The surface this binder covers on HsaB, the reductase subunit of a flavin-dependent monooxygenase from Eubacteriales, combines exposed backbone, hydrophobic patches and several positively charged side chains. The binder is a 91-residue miniprotein that meets it mainly through a loop and the third helix, which follows that loop.

Target sequence: MSENNIRSAMNAMTHGVYVIGTHADEKYNLMTAAWLSQISGRPPMLMAAVSKSHYTAELLKASSKFSVSVLTKDQRDIALKCGSVSGRKKDKLAEVDVIFTEEELPFIKGAAACIICEVTSVKESADHCLFIAEAVRGQMFSGEALLYREKDFF

Starting binder: MDYKKMESDELWDIILKLVRENPNEEFEKIYEIAKEIIRQIRAGEDDFEWNDPDIHILVLKHYIAEALPDELKKEFKRRMKEFEKELDAQQ

Predicted complex (target, then binder):
Amino acid sequence: MSENNIRSAMNAMTHGVYVIGTHADEKYNLMTAAWLSQISGRPPMLMAAVSKSHYTAELLKASSKFSVSVLTKDQRDIALKCGSVSGRKKDKLAEVDVIFTEEELPFIKGAAACIICEVTSVKESADHCLFIAEAVRGQMFSGEALLYREKDFF
Amino acid sequence: MDYKKMESDELWDIILKLVRENPNEEFEKIYEIAKEIIRQIRAGEDDFEWNDPDIHILVLKHYIAEALPDELKKEFKRRMKEFEKELDAQQ
């Protein structure tokens, strides 16, 4: 290999696009996530990397529950709306249609699936917290999941 | 206008309006704002809530490109590739 190109190599990975919904102390947020993955089958477990500076990290530390909306290919605008503003500055629920779960978590109306998660541990890094959670409920809806690879779109 | 002095959410609000209302007439402004948003994301200076900056940039670029007519879409993609190469060279 004549060139070290870590960033390009990392970007060759295919990514789903999800929205993490949180609720703590009557505060809600929606955060767009691509660094989210299943890490166990029995029990079913997920991990999500969340920046220490993000509002979602604050809410997750307070309540330890979140929803995951699996966005469809027709929901790129929702991914941008949730990801392109801080929940500290705007009430994202005013701009995005959500449904509330029995756990009082918001999830994206029209998403392909919804997963309800309970945090079991948190690992800290320099700039991110890794939230490790058990998937405790899930529901399938309809639609093709949004996948992102550079060559599929550029 | 000096987009470097604006916060990421302000830039986002402006580019959304331009892309929805006047993408042809405002192409150069859309391009200049997109460059600054991408620069802020790459530098970690944004206050957006997306945990993968590279996928965020990719989704943003595709959203803008899809709103453009074919001529401008091609030009936007060409200019963005050049800009991102310049950013990579600054590391």

All structures here are predicted, and every outcome is computed from the modelled interface rather than measured.

What happens with R20→H and K61→R? The binder's R20 has no steady partner, while K61 rests against the target's F154. Predicted affinity holds level, and neither swap is kept. H20 also lacks a partner, and R61 keeps the same contact.

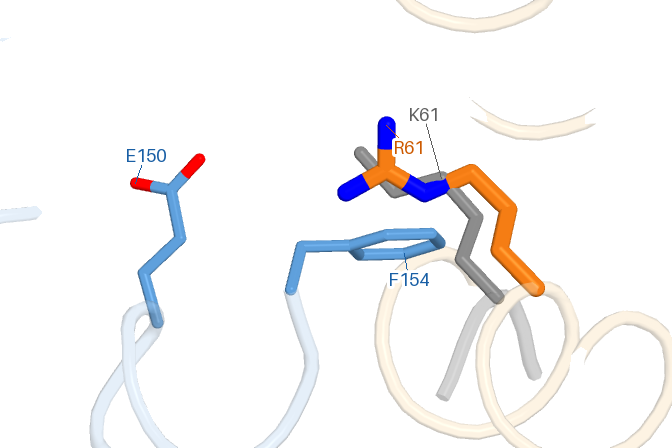
K61→R near target E150 and F154, with the old side chain gray, the new one orange and target residues blue. Each close-up shows one of several predicted models, with close polar atoms joined by dashes; the text goes by what most predictions agree on, which may be fewer bonds.

Can the loop take the hydrophobic pair N51→I and D52→V? N51 hydrogen-bonds to the target backbone at A34, W35 and A49, and D52 bonds to W35. The predicted effect is negative. The binder cannot be placed reliably, perhaps because neither new side chain can form those bonds.

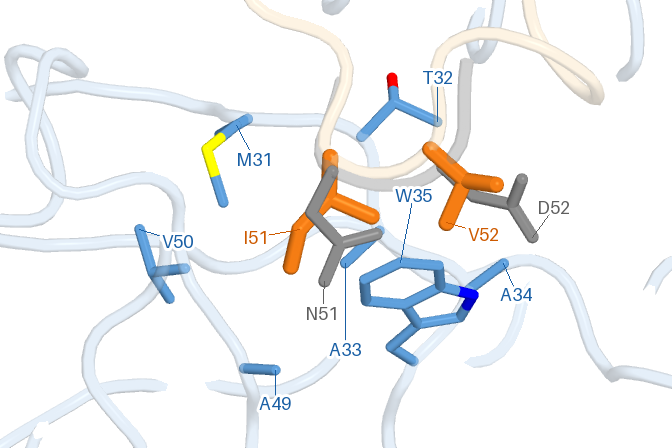
N51→I and D52→V near target A34, W35 and A49.

How about E49→T with H62→D? In the loop, E49 forms a salt bridge to target K92 and a web of hydrogen bonds; in helix 3, H62 bonds to target Y148. Predicted affinity rises, making this the best design so far. D62 keeps the Y148 bond and adds a salt bridge to target R76, which may outweigh the shorter T49 losing its reach to K92.

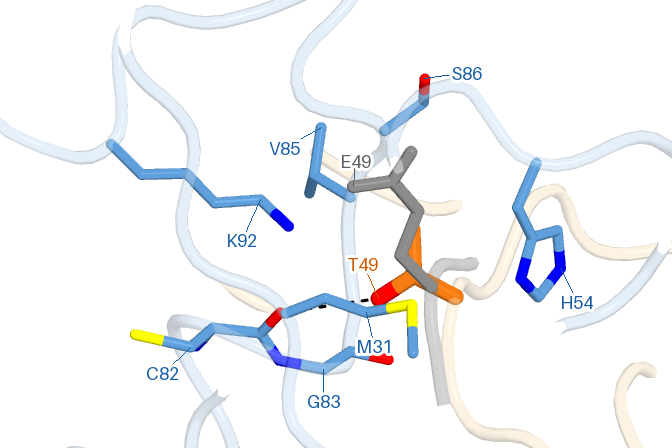
E49→T near target M31, C82, S86 and K92.

What do D13→G, N51→H and L58→M do together? D13 pairs with target K90, N51 bonds to target backbone, and L58 lies against target Y148 and E150. The variant is expected to reduce affinity. G13 loses the salt bridge, H51 only grazes the surface, and M58 trades Y148 for target F153. The missing polar contacts are a plausible cause.

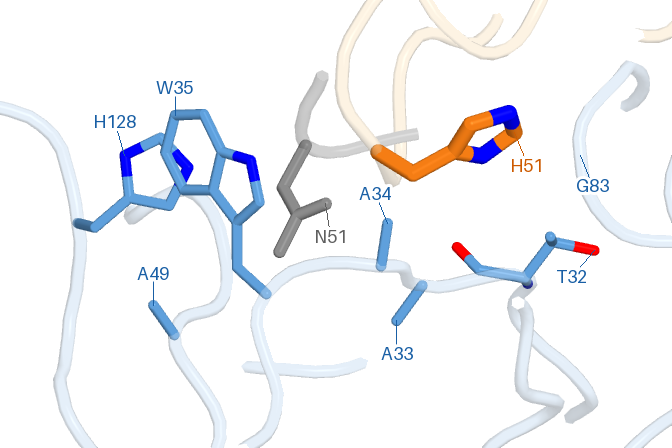
N51→H near target A34, W35 and A49.

What follows from D62→K and K77→L? D62 pairs with target R76, and K77, in helix 4, touches target F154. Predicted affinity falls sharply, and no dependable binding arrangement emerges. Lysine facing arginine probably turns attraction into repulsion, though L77 may contribute.

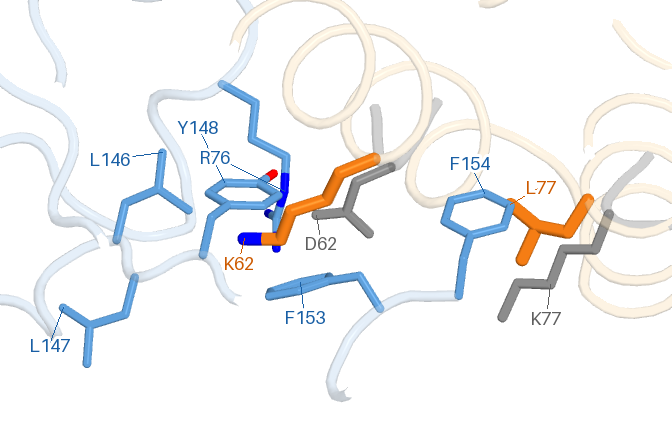
D62→K and K77→L laid onto the earlier design's pose, near target R76, Y148 and F154.

How do the aromatic swaps K61→Y and K77→W fare? Both lysines lean on target F154. The predicted effect is neutral, so the lysines stay. Y61 touches F154 and W77 meets the neighboring F153, apparently offering little beyond what lysine's long carbon chain supplies.

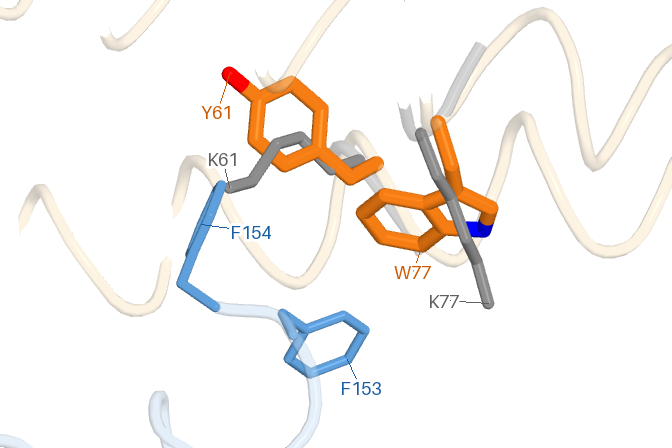
K77→W and K61→Y beside target F153 and F154.

What about R42→M, D47→T and L60→F? R42, in helix 2, sits near the like-charged target R7; D47 pairs with target K89, and L60 touches target L80. The predicted effect is strongly negative. The binder's placement becomes uncertain, so contacts cannot show which swap is responsible.

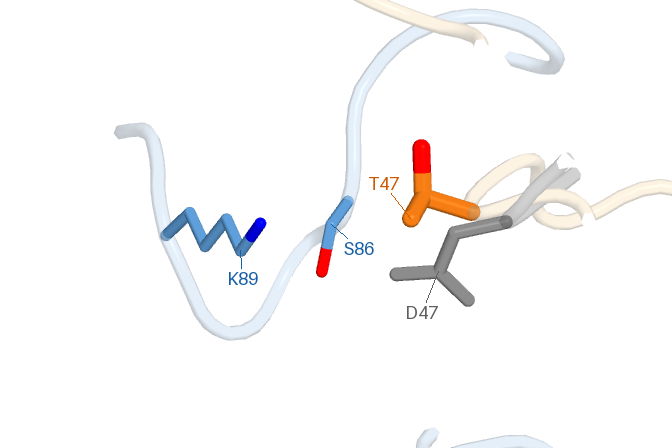
D47→T near target S86 and K89.

Does T49→E with L58→E change anything? T49 touches target M31 and S86, and L58 touches target Y148 and E150. Predicted affinity is about the same, and neither swap is carried forward. E49 regains its salt bridge to target K92, while E58 meets target Y148 and F153. An extra acid near E150 could offset a gain in the loop.

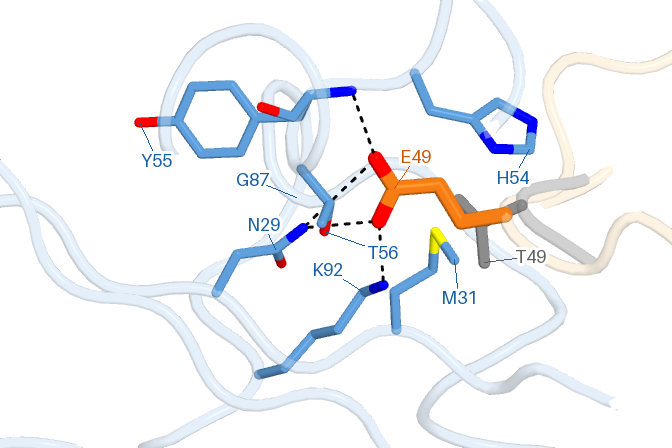
T49→E near target N29, Y55 and K92.

How much do D54→N and D62→E matter? These helix 3 aspartates form salt bridges to target R7 and R76, respectively. Predicted affinity falls. E62 keeps its partners, whereas N54 still bonds to target N11 but loses R7. The missing charge is a likely cause, although salt bridges to target K89 and K90 also disappear.

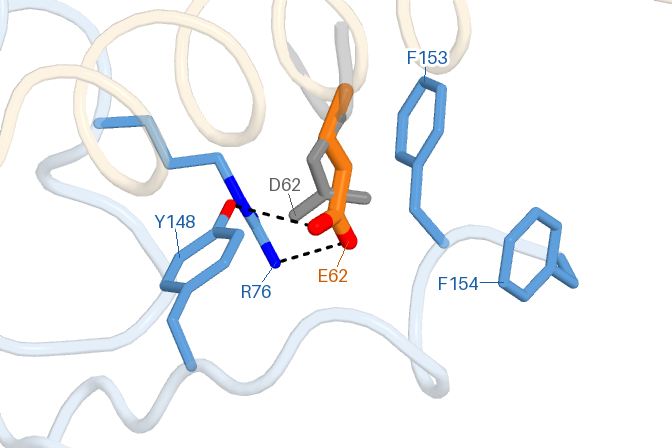
D62→E near target R76, Y148 and F153.

What if rings replace acids, with D52→F and D62→Y? D52 hydrogen-bonds to target W35, and D62 engages target R76 and Y148. This is expected to reduce affinity greatly. The model settles on no reliable complex, possibly because both swaps put uncharged bulk where compact acids make polar contacts.

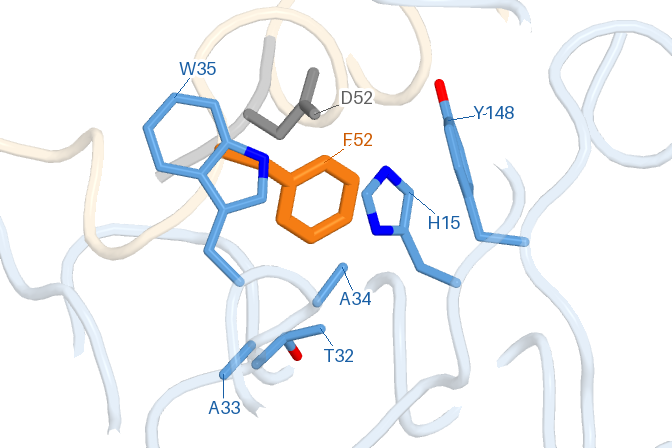
D52→F near target H15, A34 and W35.

How does the loop respond to T49→Y and N51→D? T49 bonds to the backbone of target C82, and N51 to that of target A34, W35 and A49. The predicted effect is positive, and both swaps enter the best design so far. Y49 lies along target G83, V85 and S86, while D51 keeps the A34 and W35 bonds. The ring's broad surface may help, but with hydrogen bonds also lost, the contacts do not clearly explain the gain.

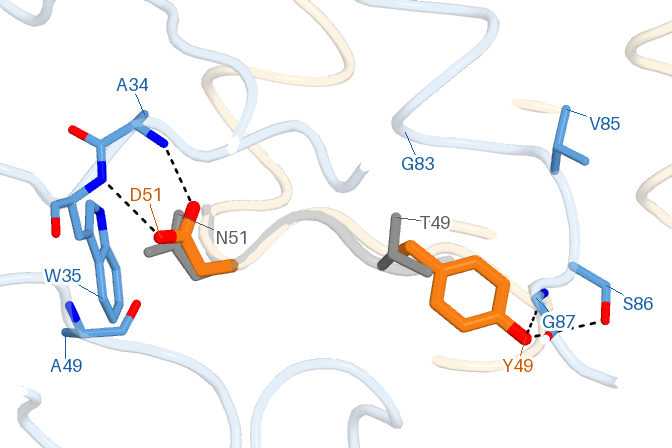
T49→Y and N51→D near target A34, W35, V85 and S86.

What comes of N24→D and I55→V? N24 has no steady target contact, and I55 sits against target H15 and A34. Predicted affinity barely moves, so both swaps are left behind. D24 is also unengaged, and the smaller valine reaches the same partners as isoleucine.

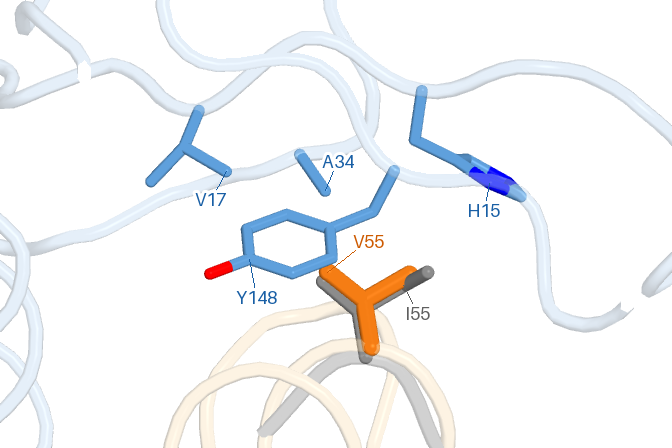
I55→V near target H15 and A34.

What does D52→F do alongside D54→A? D52 bonds to target W35, and D54 to target R7 and N11. Predicted affinity falls steeply. F52 touches target N11, H15 and W35 without hydrogen bonding, A54 loses the salt bridge, and the binder's D51 loses its bonds to target backbone. The disruption seems to spread through the loop.

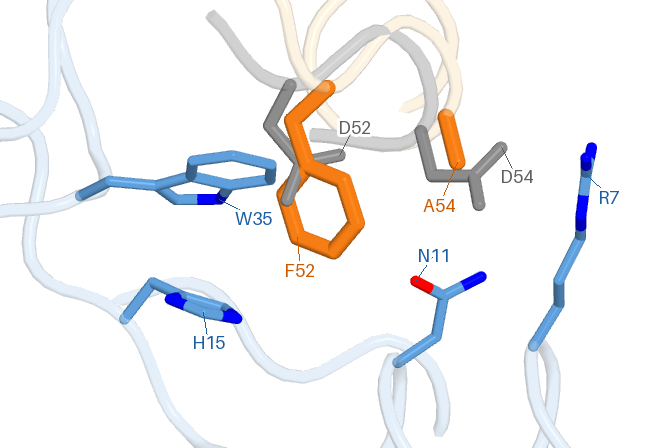
D52→F and D54→A near target R7, N11, H15 and W35.

Where do L16→F, F48→N and Y49→E lead? L16, in helix 1, touches target L80 and K81; F48 only brushes the target, and Y49 covers target G83, V85 and S86. The trio is expected to enhance affinity and becomes the best design so far. F16 keeps its partners, N48 meets target S84, and E49 bonds to target K92, N29 and nearby backbone. That network may help, but earlier variants show no clear advantage for glutamate, so the other swaps or the neighboring D51 may matter.

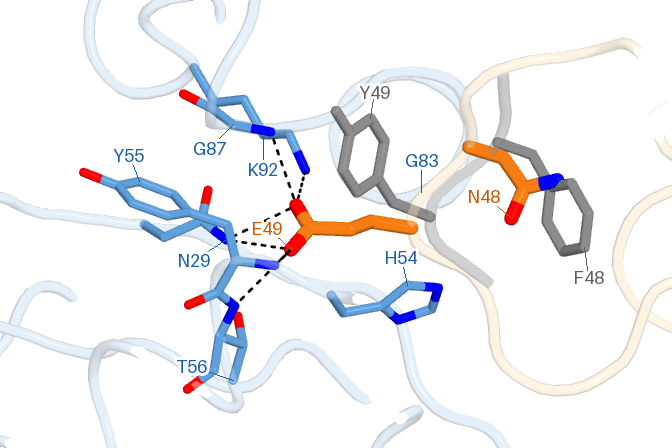
Y49→E and F48→N near target N29, Y55, G87 and K92.

What is the effect of D47→T with D88→W? D47 now shares a backbone hydrogen bond with target S86, and D88, in helix 4, pairs with target R7. The prediction is negative. T47 preserves the backbone bond, while W88 touches target N4 and R7 without a salt bridge, which may account for the drop.

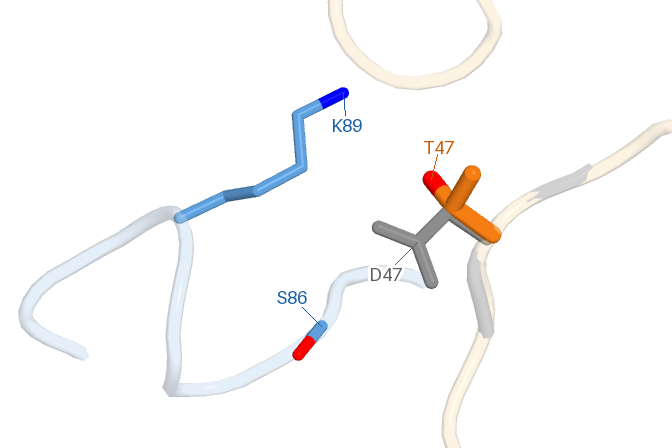
D47→T beside target S86 and K89.

How do W50→F and D51→N compare? W50 nestles against target T32, A79, L80 and G83, and D51 bonds to the backbone of target A34 and W35. Predicted affinity is essentially unchanged, and the variant is set aside. F50 loses A79 and L80 while N51 adds bonds to target T32 and A49, so the changes may cancel.

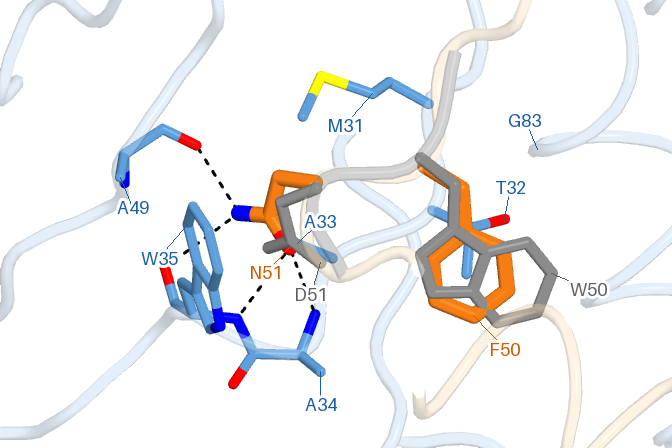
D51→N and W50→F near target T32, W35, A49 and G83.

The best design overall carries L16→F, F48→N, N51→D and H62→D, with position 49 back at its original glutamate. Its interface is modelled with confidence, and its predicted affinity is far above that of the start.

Final binder: MDYKKMESDELWDIIFKLVRENPNEEFEKIYEIAKEIIRQIRAGEDDNEWDDPDIHILVLKDYIAEALPDELKKEFKRRMKEFEKELDAQQ

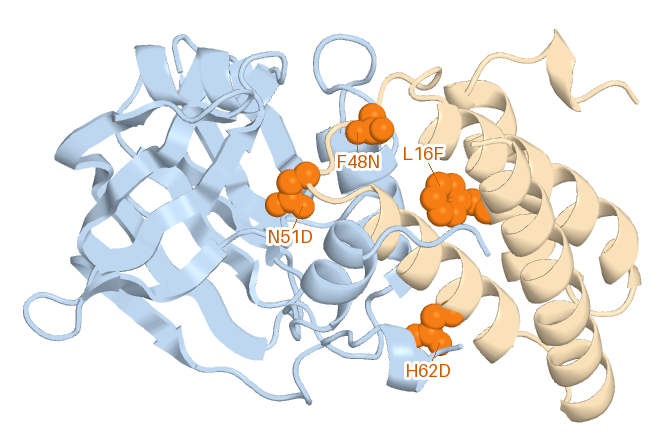
The final complex, with the target pale blue, the binder pale orange and side chains that differ from the start as orange spheres.

Against this target, the predictions favor a largely polar loop at binder positions 49 to 52. That means a compact hydrogen-bonding residue at 51 (aspartate or asparagine) for the target backbone, aspartate at 52 for target W35, and an aromatic ring at 50. Position 49 is more flexible: glutamate makes the richest network, but threonine and tyrosine also appear in improved variants.

Around the loop, the predictions favor acids facing the target's arginines, at binder position 62 for R76 and at 54 and 88 for R7. Hydrophobic binder residues W12, F16, V59, L60 and Y63 cover target L80, while positions 55 and 61 tolerate the alternatives tried. Since the swaps come in groups, individual blame is uncertain, but the changes to avoid appear to be bulky or hydrophobic side chains at 51 and 52, a positive charge or a ring at 62, and loss of the acids at 47, 54 and 88.